# A nanobody against glutaredoxin 3, swap by swap

The starting design was a nanobody that sat with all three of its binding loops against the target, a plant glutaredoxin 3. Every effect on binding described here, like every structure, was predicted by computation rather than measured.

The target: MAASYARLTAAALVLIALAPTFLQSSVSASSVGKFVDETINSHKIVIFSKTYCPYCKRAKGFFKQLNQVPHVVELDERDDGAKIQDVLINIVGRRTVPQVFVNAQHLGGSDDVAASYESGHLHRLLGIKSEGHDDL

The starting nanobody: EVQLVESGGGLVQPGGSLRLSCTASGMIRYVQAMGWYRQAPGNQRELAATIKVNGSTNYADSVKGRFTISRDKNTVYLQMNSLKPEDTAVYYCHLGTRTLRGDEIDYWGQGTQVTVSS

This is the structural model for those sequences.
């Protein structure tokens, strides 16, 4: 019976649940998941990227056109890059690059940035006037 | 604990307008979408409108052109114009999220009644 919280032992011991409820996961593991979560929440614009990726360069270009300087994490330059991609599939359902976050919310990949730029949505997220479709 | 608080429902005449709003509070991470579902008496809950984080929207055919969904941070709005008696329902706010472990979690408001008098 057991339930639920029996921590240890004995048969129940083993099943126990857990606590923390749940697991670990870890989130990817703990330290990598924590890094990703903290990075997303510490910067206005975050791009998870690879240096050689044309879609990543395209996404960066839209921010450059808006005079914004994103915080870029280049996964191909890090030993934990693949683990970071595993966290990305957990939190947004995709492990491809680029993945772009603005104000800690997932905007998407390169096509999503482009669509948001063309529609003025990106300007609104950043708190700037939309120049792409109107006067300055 | 995540909570969704809706407002803006009420009684309105056919052809009228209402604006619903819903604010999500609490520890919210990795929002995927917010939206509005509705349930008329005797019917199943159905989608009215949803908006993803990237700004893309989806509407039920029955409300296209009359309803507009928008979102500002953790608040979602539904502007309902040209209301018809068929729009009478309880409207529920929805928030869809993912966790660091990849779980998909849905949160629901308590509902706000919209009544369009016939």
């Amino acid at each position: 019976m057991a339930a639920s919280y029996a921590r240890l032992t004995a048969a129940a011991l083993v099943l126990i649940a857990l606590a923390p409820t749940f697991l670990q996961s870890s989130v990817s593991a703990s330290s990598v998941g924590k890094f990703v979560d903290e990075t997303i929440n510490s910067h206005k614009i975050v791009i998870f990227s690879k240096t050689y990726c044309p879609y990543c360069k395209r996404a960066k270009g839209f921010f450059k056109q808006l005079n914004q300087v994103p915080h870029v994490v280049e996964l191909d330059e890090r030993d934990d890059g693949a683990k970071i991609q595993d966290v990305l599939i957990n939190i947004v359902g995709r492990r491809t690059v680029p993945q772009v976050f603005v104000n800690a919310q997932h905007l998407g990949g390169s096509d999503d940035v482009a669509a948001s730029y063309e529609s003025g949505h990106l300007h609104r997220l950043l708190g700037i006037k939309s120049e792409g479709h109107d006067d300055l | 604990e995540v909570q969704l608080v809706e407002s803006g429902g009420g009684l309105v005449q056919p052809g009228g307008s209402l604006r619903l709003s819903c604010t999500a509070s609490g520890m919210i991470r990795y929002v995927q979408a917010m939206g509005w579902y509705r349930q008329a008496p005797g019917n199943q809950r159905e989608l009215a409108a949803t908006i993803k984080v990237n700004g893309s929207t989806n509407y039920a055919d029955s409300v296209k052109g009359r309803f507009t969904i928008s979102r500002d941070k953790n608040t979602v709005y539904l502007q309902m114009n040209s209301l018809k008696p068929e729009d009478t329902a309880v409207y529920y706010c929805h928030l869809g999220t993912r966790t660091l472990r990849g779980d998909e979690i849905d949160y629901w408001g308590q509902g706000t009644q919209v009544t369009v008098s016939s």

Numbering runs sequentially along each chain, not by an antibody scheme. In the binder's first loop, CDR1, Arg29 and Tyr30 met target Asp37, while Gln32 hydrogen-bonded to the backbone of target Ile91. In CDR3, Arg98 and Leu100 lay against target Asn90 and Ile91. Val53 of CDR2 rested on target His106, and framework residues Arg71 and Asn74 hydrogen-bonded to target Gln105. Each mutant was made from the working design, meaning the best so far.

## Tyr30 to Phe

Swapping Tyr30 to Phe scored far below the starting design. The tyrosine had hydrogen-bonded to target Asp37 and leaned on Ile40 and Ile91, whereas the mutant could not be placed reliably. Phenylalanine lacks only the hydroxyl, which suggests that this hydrogen bond mattered.

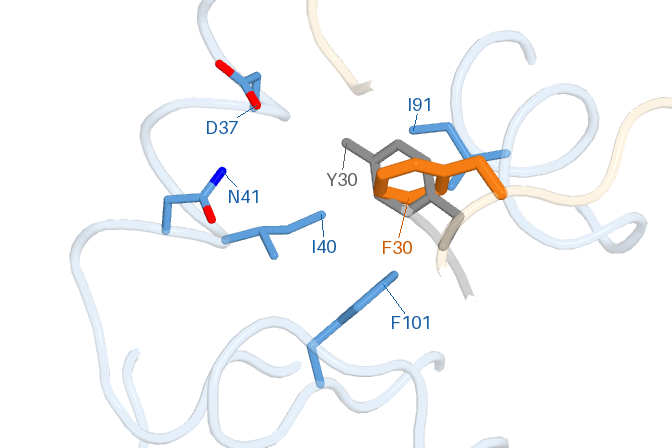
Tyr30 to Phe near target Asp37, Ile40 and Ile91, with the old side chain gray, the new one orange and target residues blue. Here and below, any dashes link polar atoms that lie close in one sampled model; only those that persist from model to model count as bonds in the text.

## Arg98 to Gln

With Arg98 changed to Gln, the modelled interaction got much weaker. Arginine had reached the backbone of target Asn90 with a hydrogen bond while lying along Ile91. The mutant's pose was uncertain; shorter, neutral glutamine perhaps could not do both jobs.

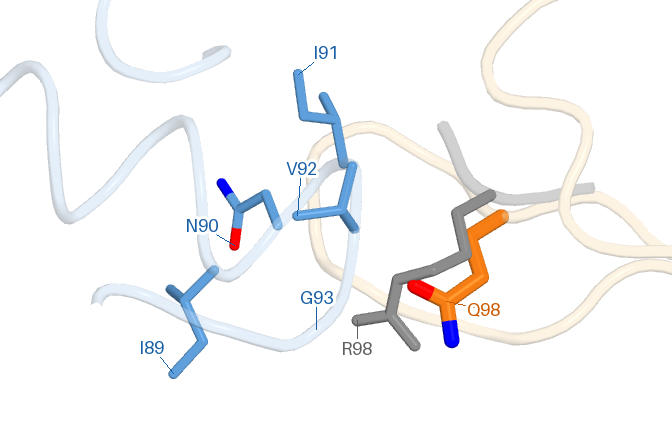
Arg98 to Gln beside target Asn90 and Ile91.

## Tyr30 to Arg and Arg98 to Tyr

Changing Tyr30 to Arg and Arg98 to Tyr together scored far lower. The original residues had hydrogen-bonded to target Asp37 and Asn90, and no dependable arrangement emerged with them exchanged. The loss could not be divided between the swaps.

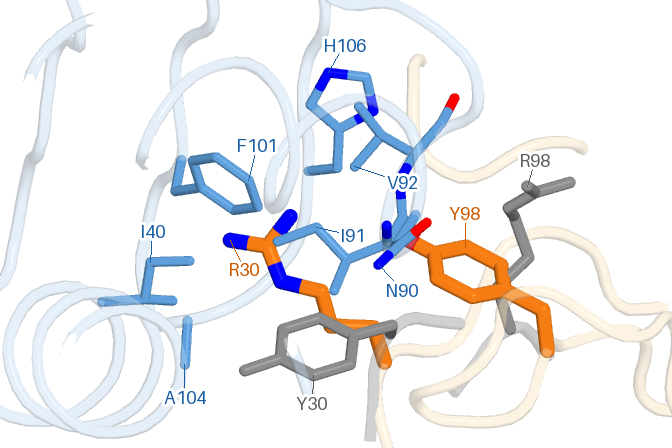
Tyr30 to Arg and Arg98 to Tyr, with target Ile40, Asn90 and Ile91.

## Ala33 to Leu

The swap of Ala33 to Leu scored below the working design. This CDR1 alanine had no steady hold on the target, so lost contacts did not explain the drop or the unsettled pose. The larger side chain may have crowded the binder's own loops.

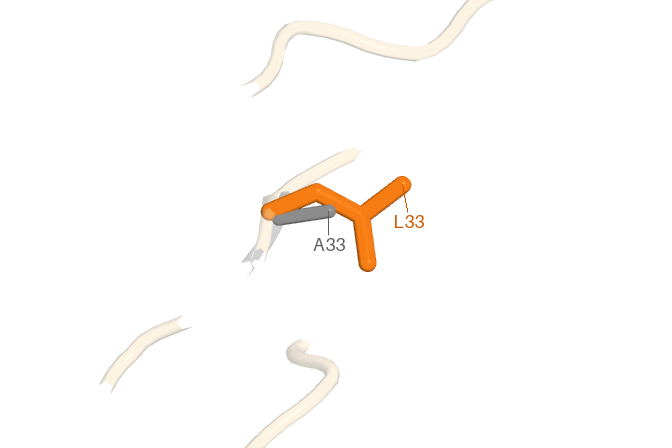
Ala33 to Leu, with no target residue close enough to draw.

## Gly102 to Pro

Turning Gly102 to Pro greatly weakened the modelled interaction. The CDR3 glycine had only grazed target Asn90, yet the mutant had no trustworthy placement. Glycine permits backbone shapes that other residues resist, and the loop may have needed one.

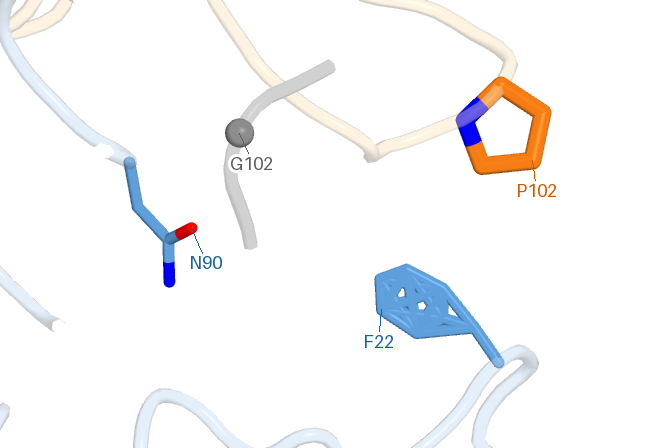
Gly102 to Pro near target Phe22 and Asn90.

## Arg29 to His and Val53 to Gln

The mutant combining Arg29 to His with Val53 to Gln scored far below the working design. Arginine had formed a salt bridge with target Asp37 and a hydrogen bond with Asn41, while valine touched target His106. The new pose was unresolved, and either the lost charge or the added polarity at position 53 could have been responsible.

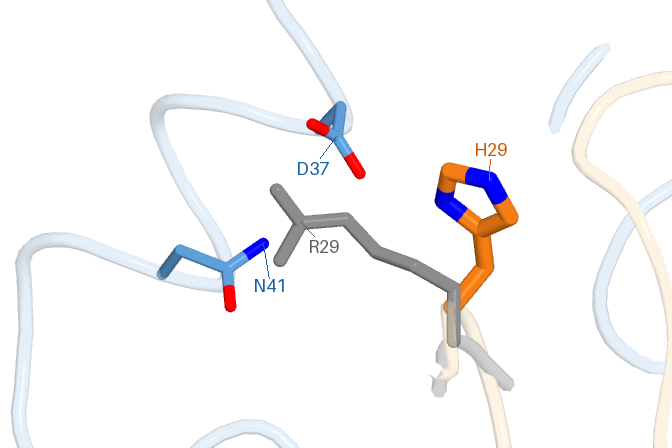
Arg29 to His beside target Asp37 and Asn41.

## Arg98 to Ser

Shortening Arg98 to Ser made the modelled interaction far weaker. As with glutamine, the binder found no reliable position, which again suggested that arginine's reach toward target Asn90 and Ile91, or its charge, was important.

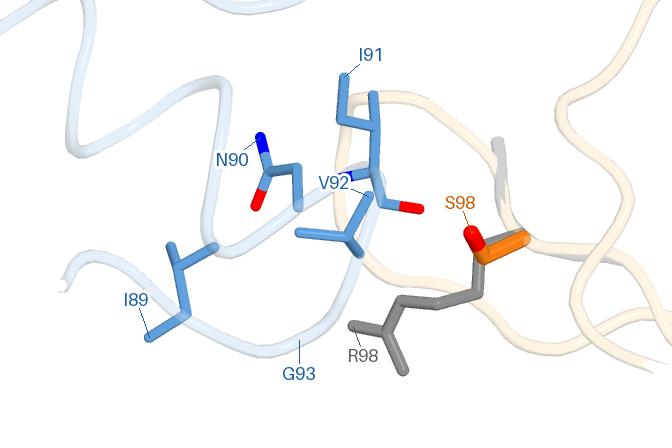
Arg98 to Ser alongside target Ile89 through Gly93.

## Gly55 to Leu

Swapping Gly55 to Leu scored above the starting design. Glycine had made no lasting contact, but leucine extended from CDR2 to rest against target His121. Covering that ring with a nonpolar side chain probably supplied the gain, and this mutant became the working design.

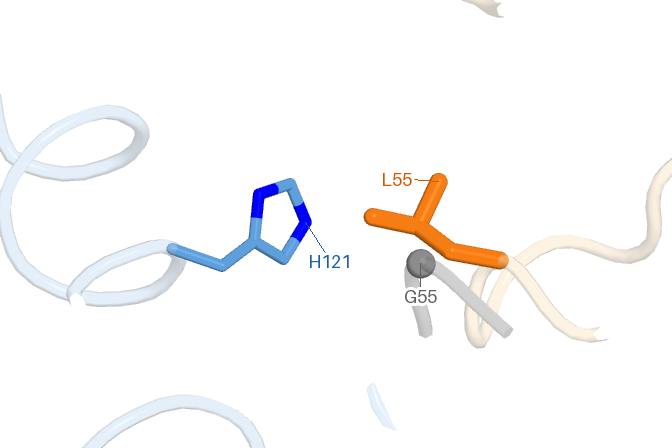
Gly55 to Leu next to target His121.

## Tyr30 to Val

With Tyr30 changed to Val, the mutant scored far below the new working design. There, tyrosine had bonded to target Asp37 and nestled among Ile40, Ile91 and Phe101. Valine left the pose in doubt, plausibly because it offered neither the hydroxyl nor the ring.

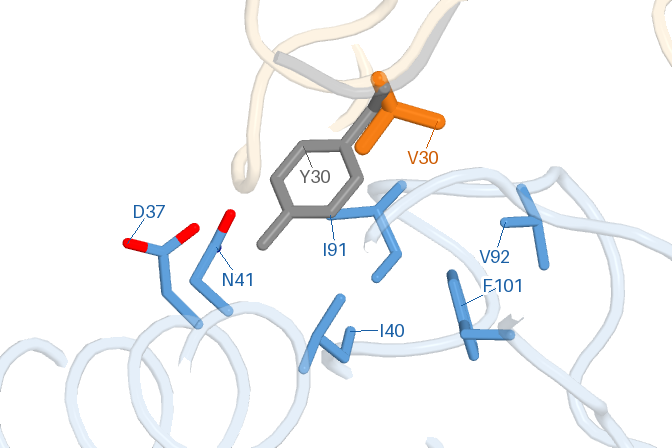
Tyr30 to Val among target Asp37, Ile40, Ile91 and Phe101.

## Val31 to Ile and Leu55 to Gly

The modelled interaction got weaker when Val31 went to Ile and Leu55 to Gly. Isoleucine in CDR1 merely brushed target Gln105, and glycine gave up the contact with target His121. Since leucine had helped on its own, its removal was the likelier cause.

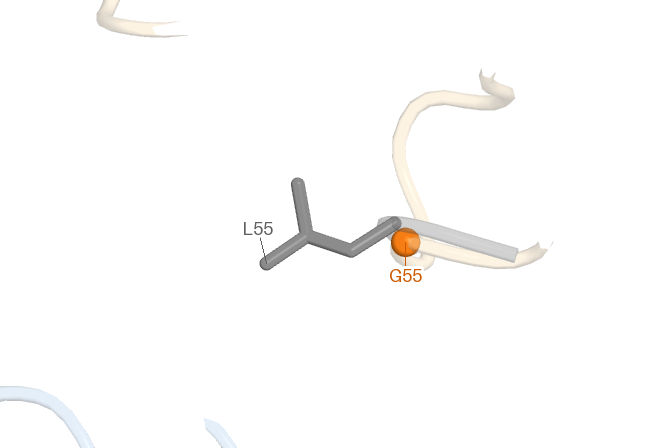
Leu55 to Gly, with no target residue near enough to show.

## Gly102 to Tyr

Enlarging Gly102 to Tyr scored far lower. Glycine's faint contact with target Asn90 gave way to an uncertain pose. The ring may have lacked room, or the loop may have missed glycine's flexibility.

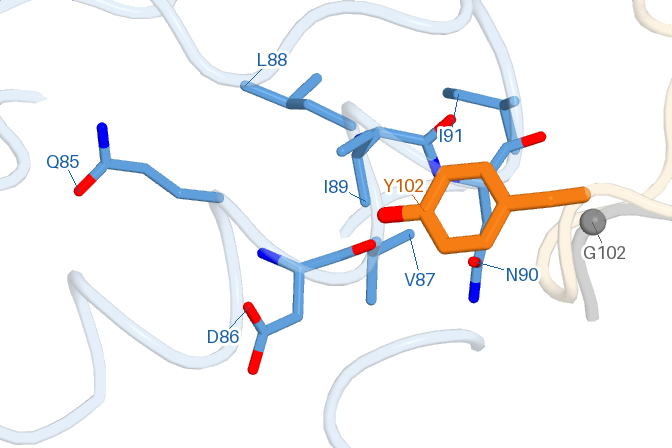
Gly102 to Tyr against target Gln85 through Ile91.

## Asn54 to Ser and Arg101 to Glu

The modelled interaction got stronger when Asn54 went to Ser and Arg101 to Glu. In CDR2, serine settled against target Asp112, which asparagine had only skimmed, and the backbone of binder Val53 gained a hydrogen bond to target His121. In CDR3, position 101 just brushed target Asn90 before and after. The visible changes were in CDR2, but neither swap was tested alone. Both entered the working design.

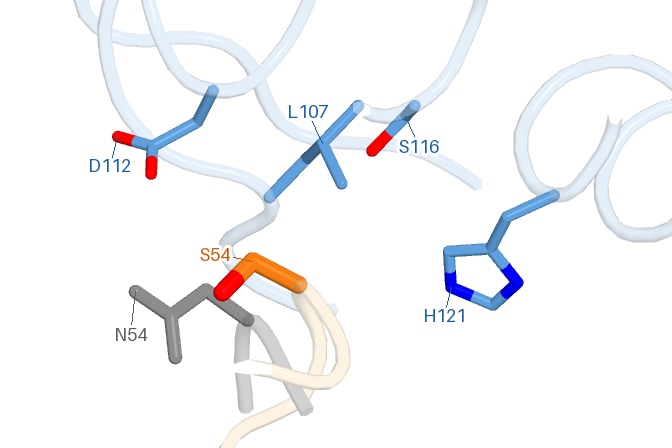
Asn54 to Ser near target Leu107, Asp112 and His121.

## Leu100 to Thr

Changing Leu100 to Thr scored far below the working design. Threonine kept the backbone hydrogen bond to target Asn90 and contact with Gly33 and Ile91, but traded Asp37 for Val87. The binder shifted, and although its Arg29 now lay against target Asn41, CDR2 lost contacts with target Gln105 and His121. Leucine's bulk apparently helped position the whole nanobody.

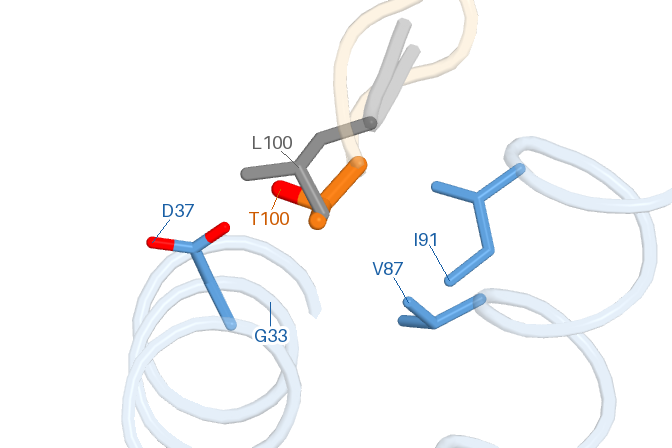
Leu100 to Thr among target Gly33, Asp37, Val87 and Ile91.

## Gly102 to Thr

The swap of Gly102 to Thr left the modelled interaction much weaker. Once more the pose was unreliable. Three quite different replacements had now fared alike, pointing to a need for glycine's small size or backbone freedom beside target Asn90.

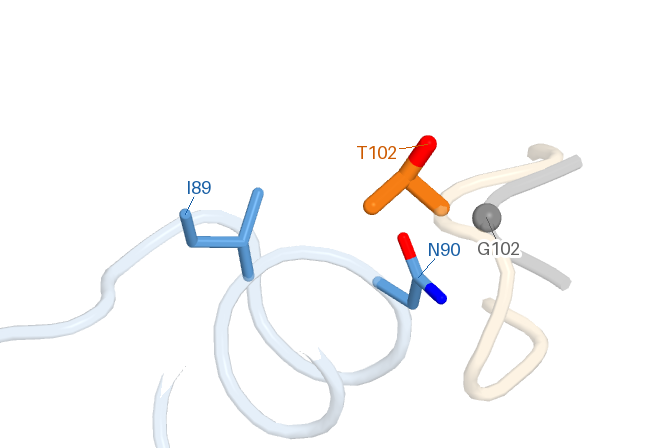
Gly102 to Thr beside target Ile89 and Asn90.

## Val53 to Phe

Enlarging Val53 to Phe scored far above the working design. The ring kept valine's contacts with target Gln105 and His106 and also reached Leu107 and Leu125, while the backbone bond to His121 held. Binder Ser54 now met target Leu107, and binder Arg71 regained its hydrogen bond to target Gln105. Phenylalanine seemed to fill a hydrophobic patch beyond valine's reach, and it was carried forward.

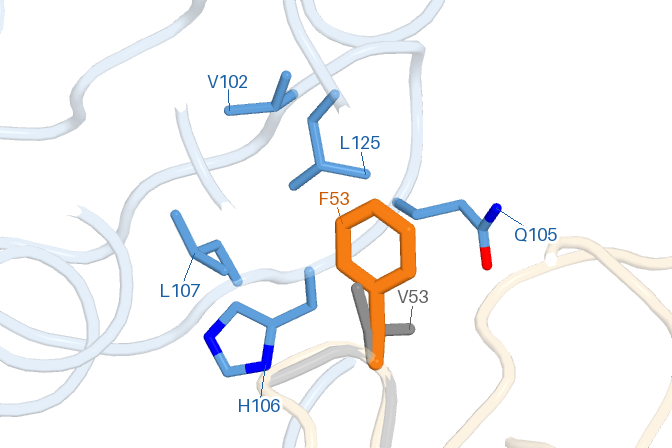
Val53 to Phe among target Gln105, His106, Leu107 and Leu125.

## Phe53 to Tyr

Taking Phe53 to Tyr scored about level with the working design. Tyrosine preserved the ring's contacts, touched target Val102 and hydrogen-bonded to its backbone, while binder Ser54 lost target Leu107. The new bond may only have repaid the cost of taking a hydroxyl out of water. Phenylalanine stayed.

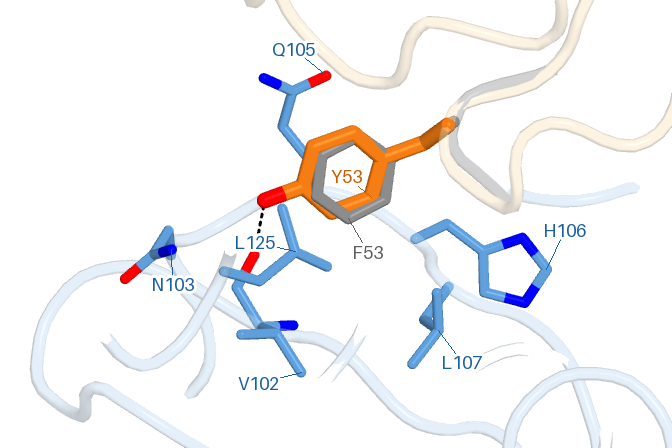
Phe53 to Tyr near target Val102, Leu107 and Leu125.

## Phe53 to Gly

Cutting Phe53 to Gly sharply weakened the modelled interaction. Only backbone hydrogen bonds to target Gln105 and His121 were left at this position, and binder Ser54 and Arg71 lost contacts too. The ring's packing therefore looked central to this site.

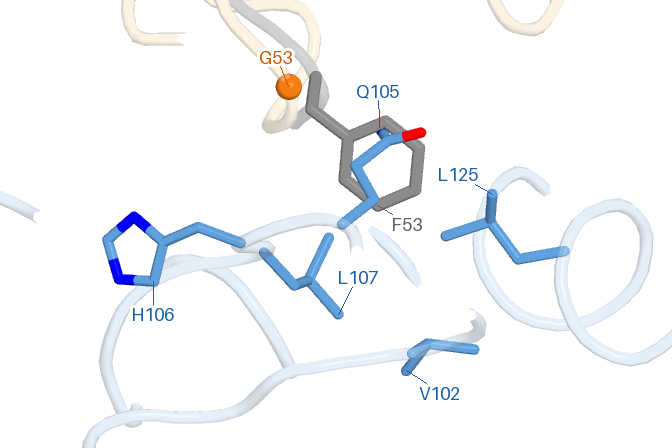
Phe53 to Gly, with target Gln105, His106, Leu107 and Leu125.

## Arg29 to Lys

Swapping Arg29 to Lys left the modelled interaction essentially unchanged. Lysine kept the salt bridge to target Asp37 but dropped the hydrogen bond to Asn41, suggesting that charge mattered most. Elsewhere, binder Arg98 gained a hydrogen bond to the backbone of target Ile89, and binder Arg71 lost its bond to target Gln105. The working design kept arginine.

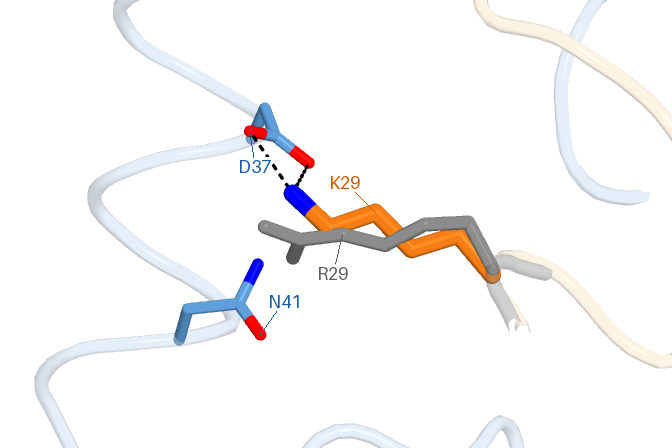
Arg29 to Lys beside target Asp37 and Asn41.

## What this target wants from a binder

The best design carried Val53 to Phe, Asn54 to Ser, Gly55 to Leu and Arg101 to Glu, and it scored far above the start.

Its sequence: EVQLVESGGGLVQPGGSLRLSCTASGMIRYVQAMGWYRQAPGNQRELAATIKFSLSTNYADSVKGRFTISRDKNTVYLQMNSLKPEDTAVYYCHLGTRTLEGDEIDYWGQGTQVTVSS

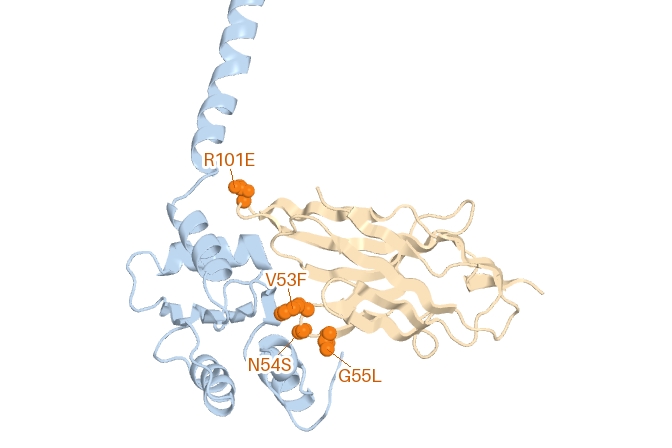
The final complex, with the target pale blue, the binder pale orange and side chains that differ from the start as orange spheres.

Around target Asp37, Asn90 and Ile91, the predictions favored keeping what the binder began with: a positive charge at 29, tyrosine with its hydroxyl at 30, arginine at 98 and bulky, nonpolar leucine at 100.

In CDR2 they favored more nonpolar surface: an aromatic ring at 53, either Phe or Tyr, against target Gln105 through Leu107 and Leu125, and leucine at 55 against target His121. Binder Ser54 and Glu101, which ended up against target Asp112 and Ser28 respectively, were supported only as a pair.

The predictions argued against stripping the side chains from binder positions 53 and 55, putting leucine at 33, or replacing Gly102. Those last two positions had little contact with the target, yet every swap tried there scored lower.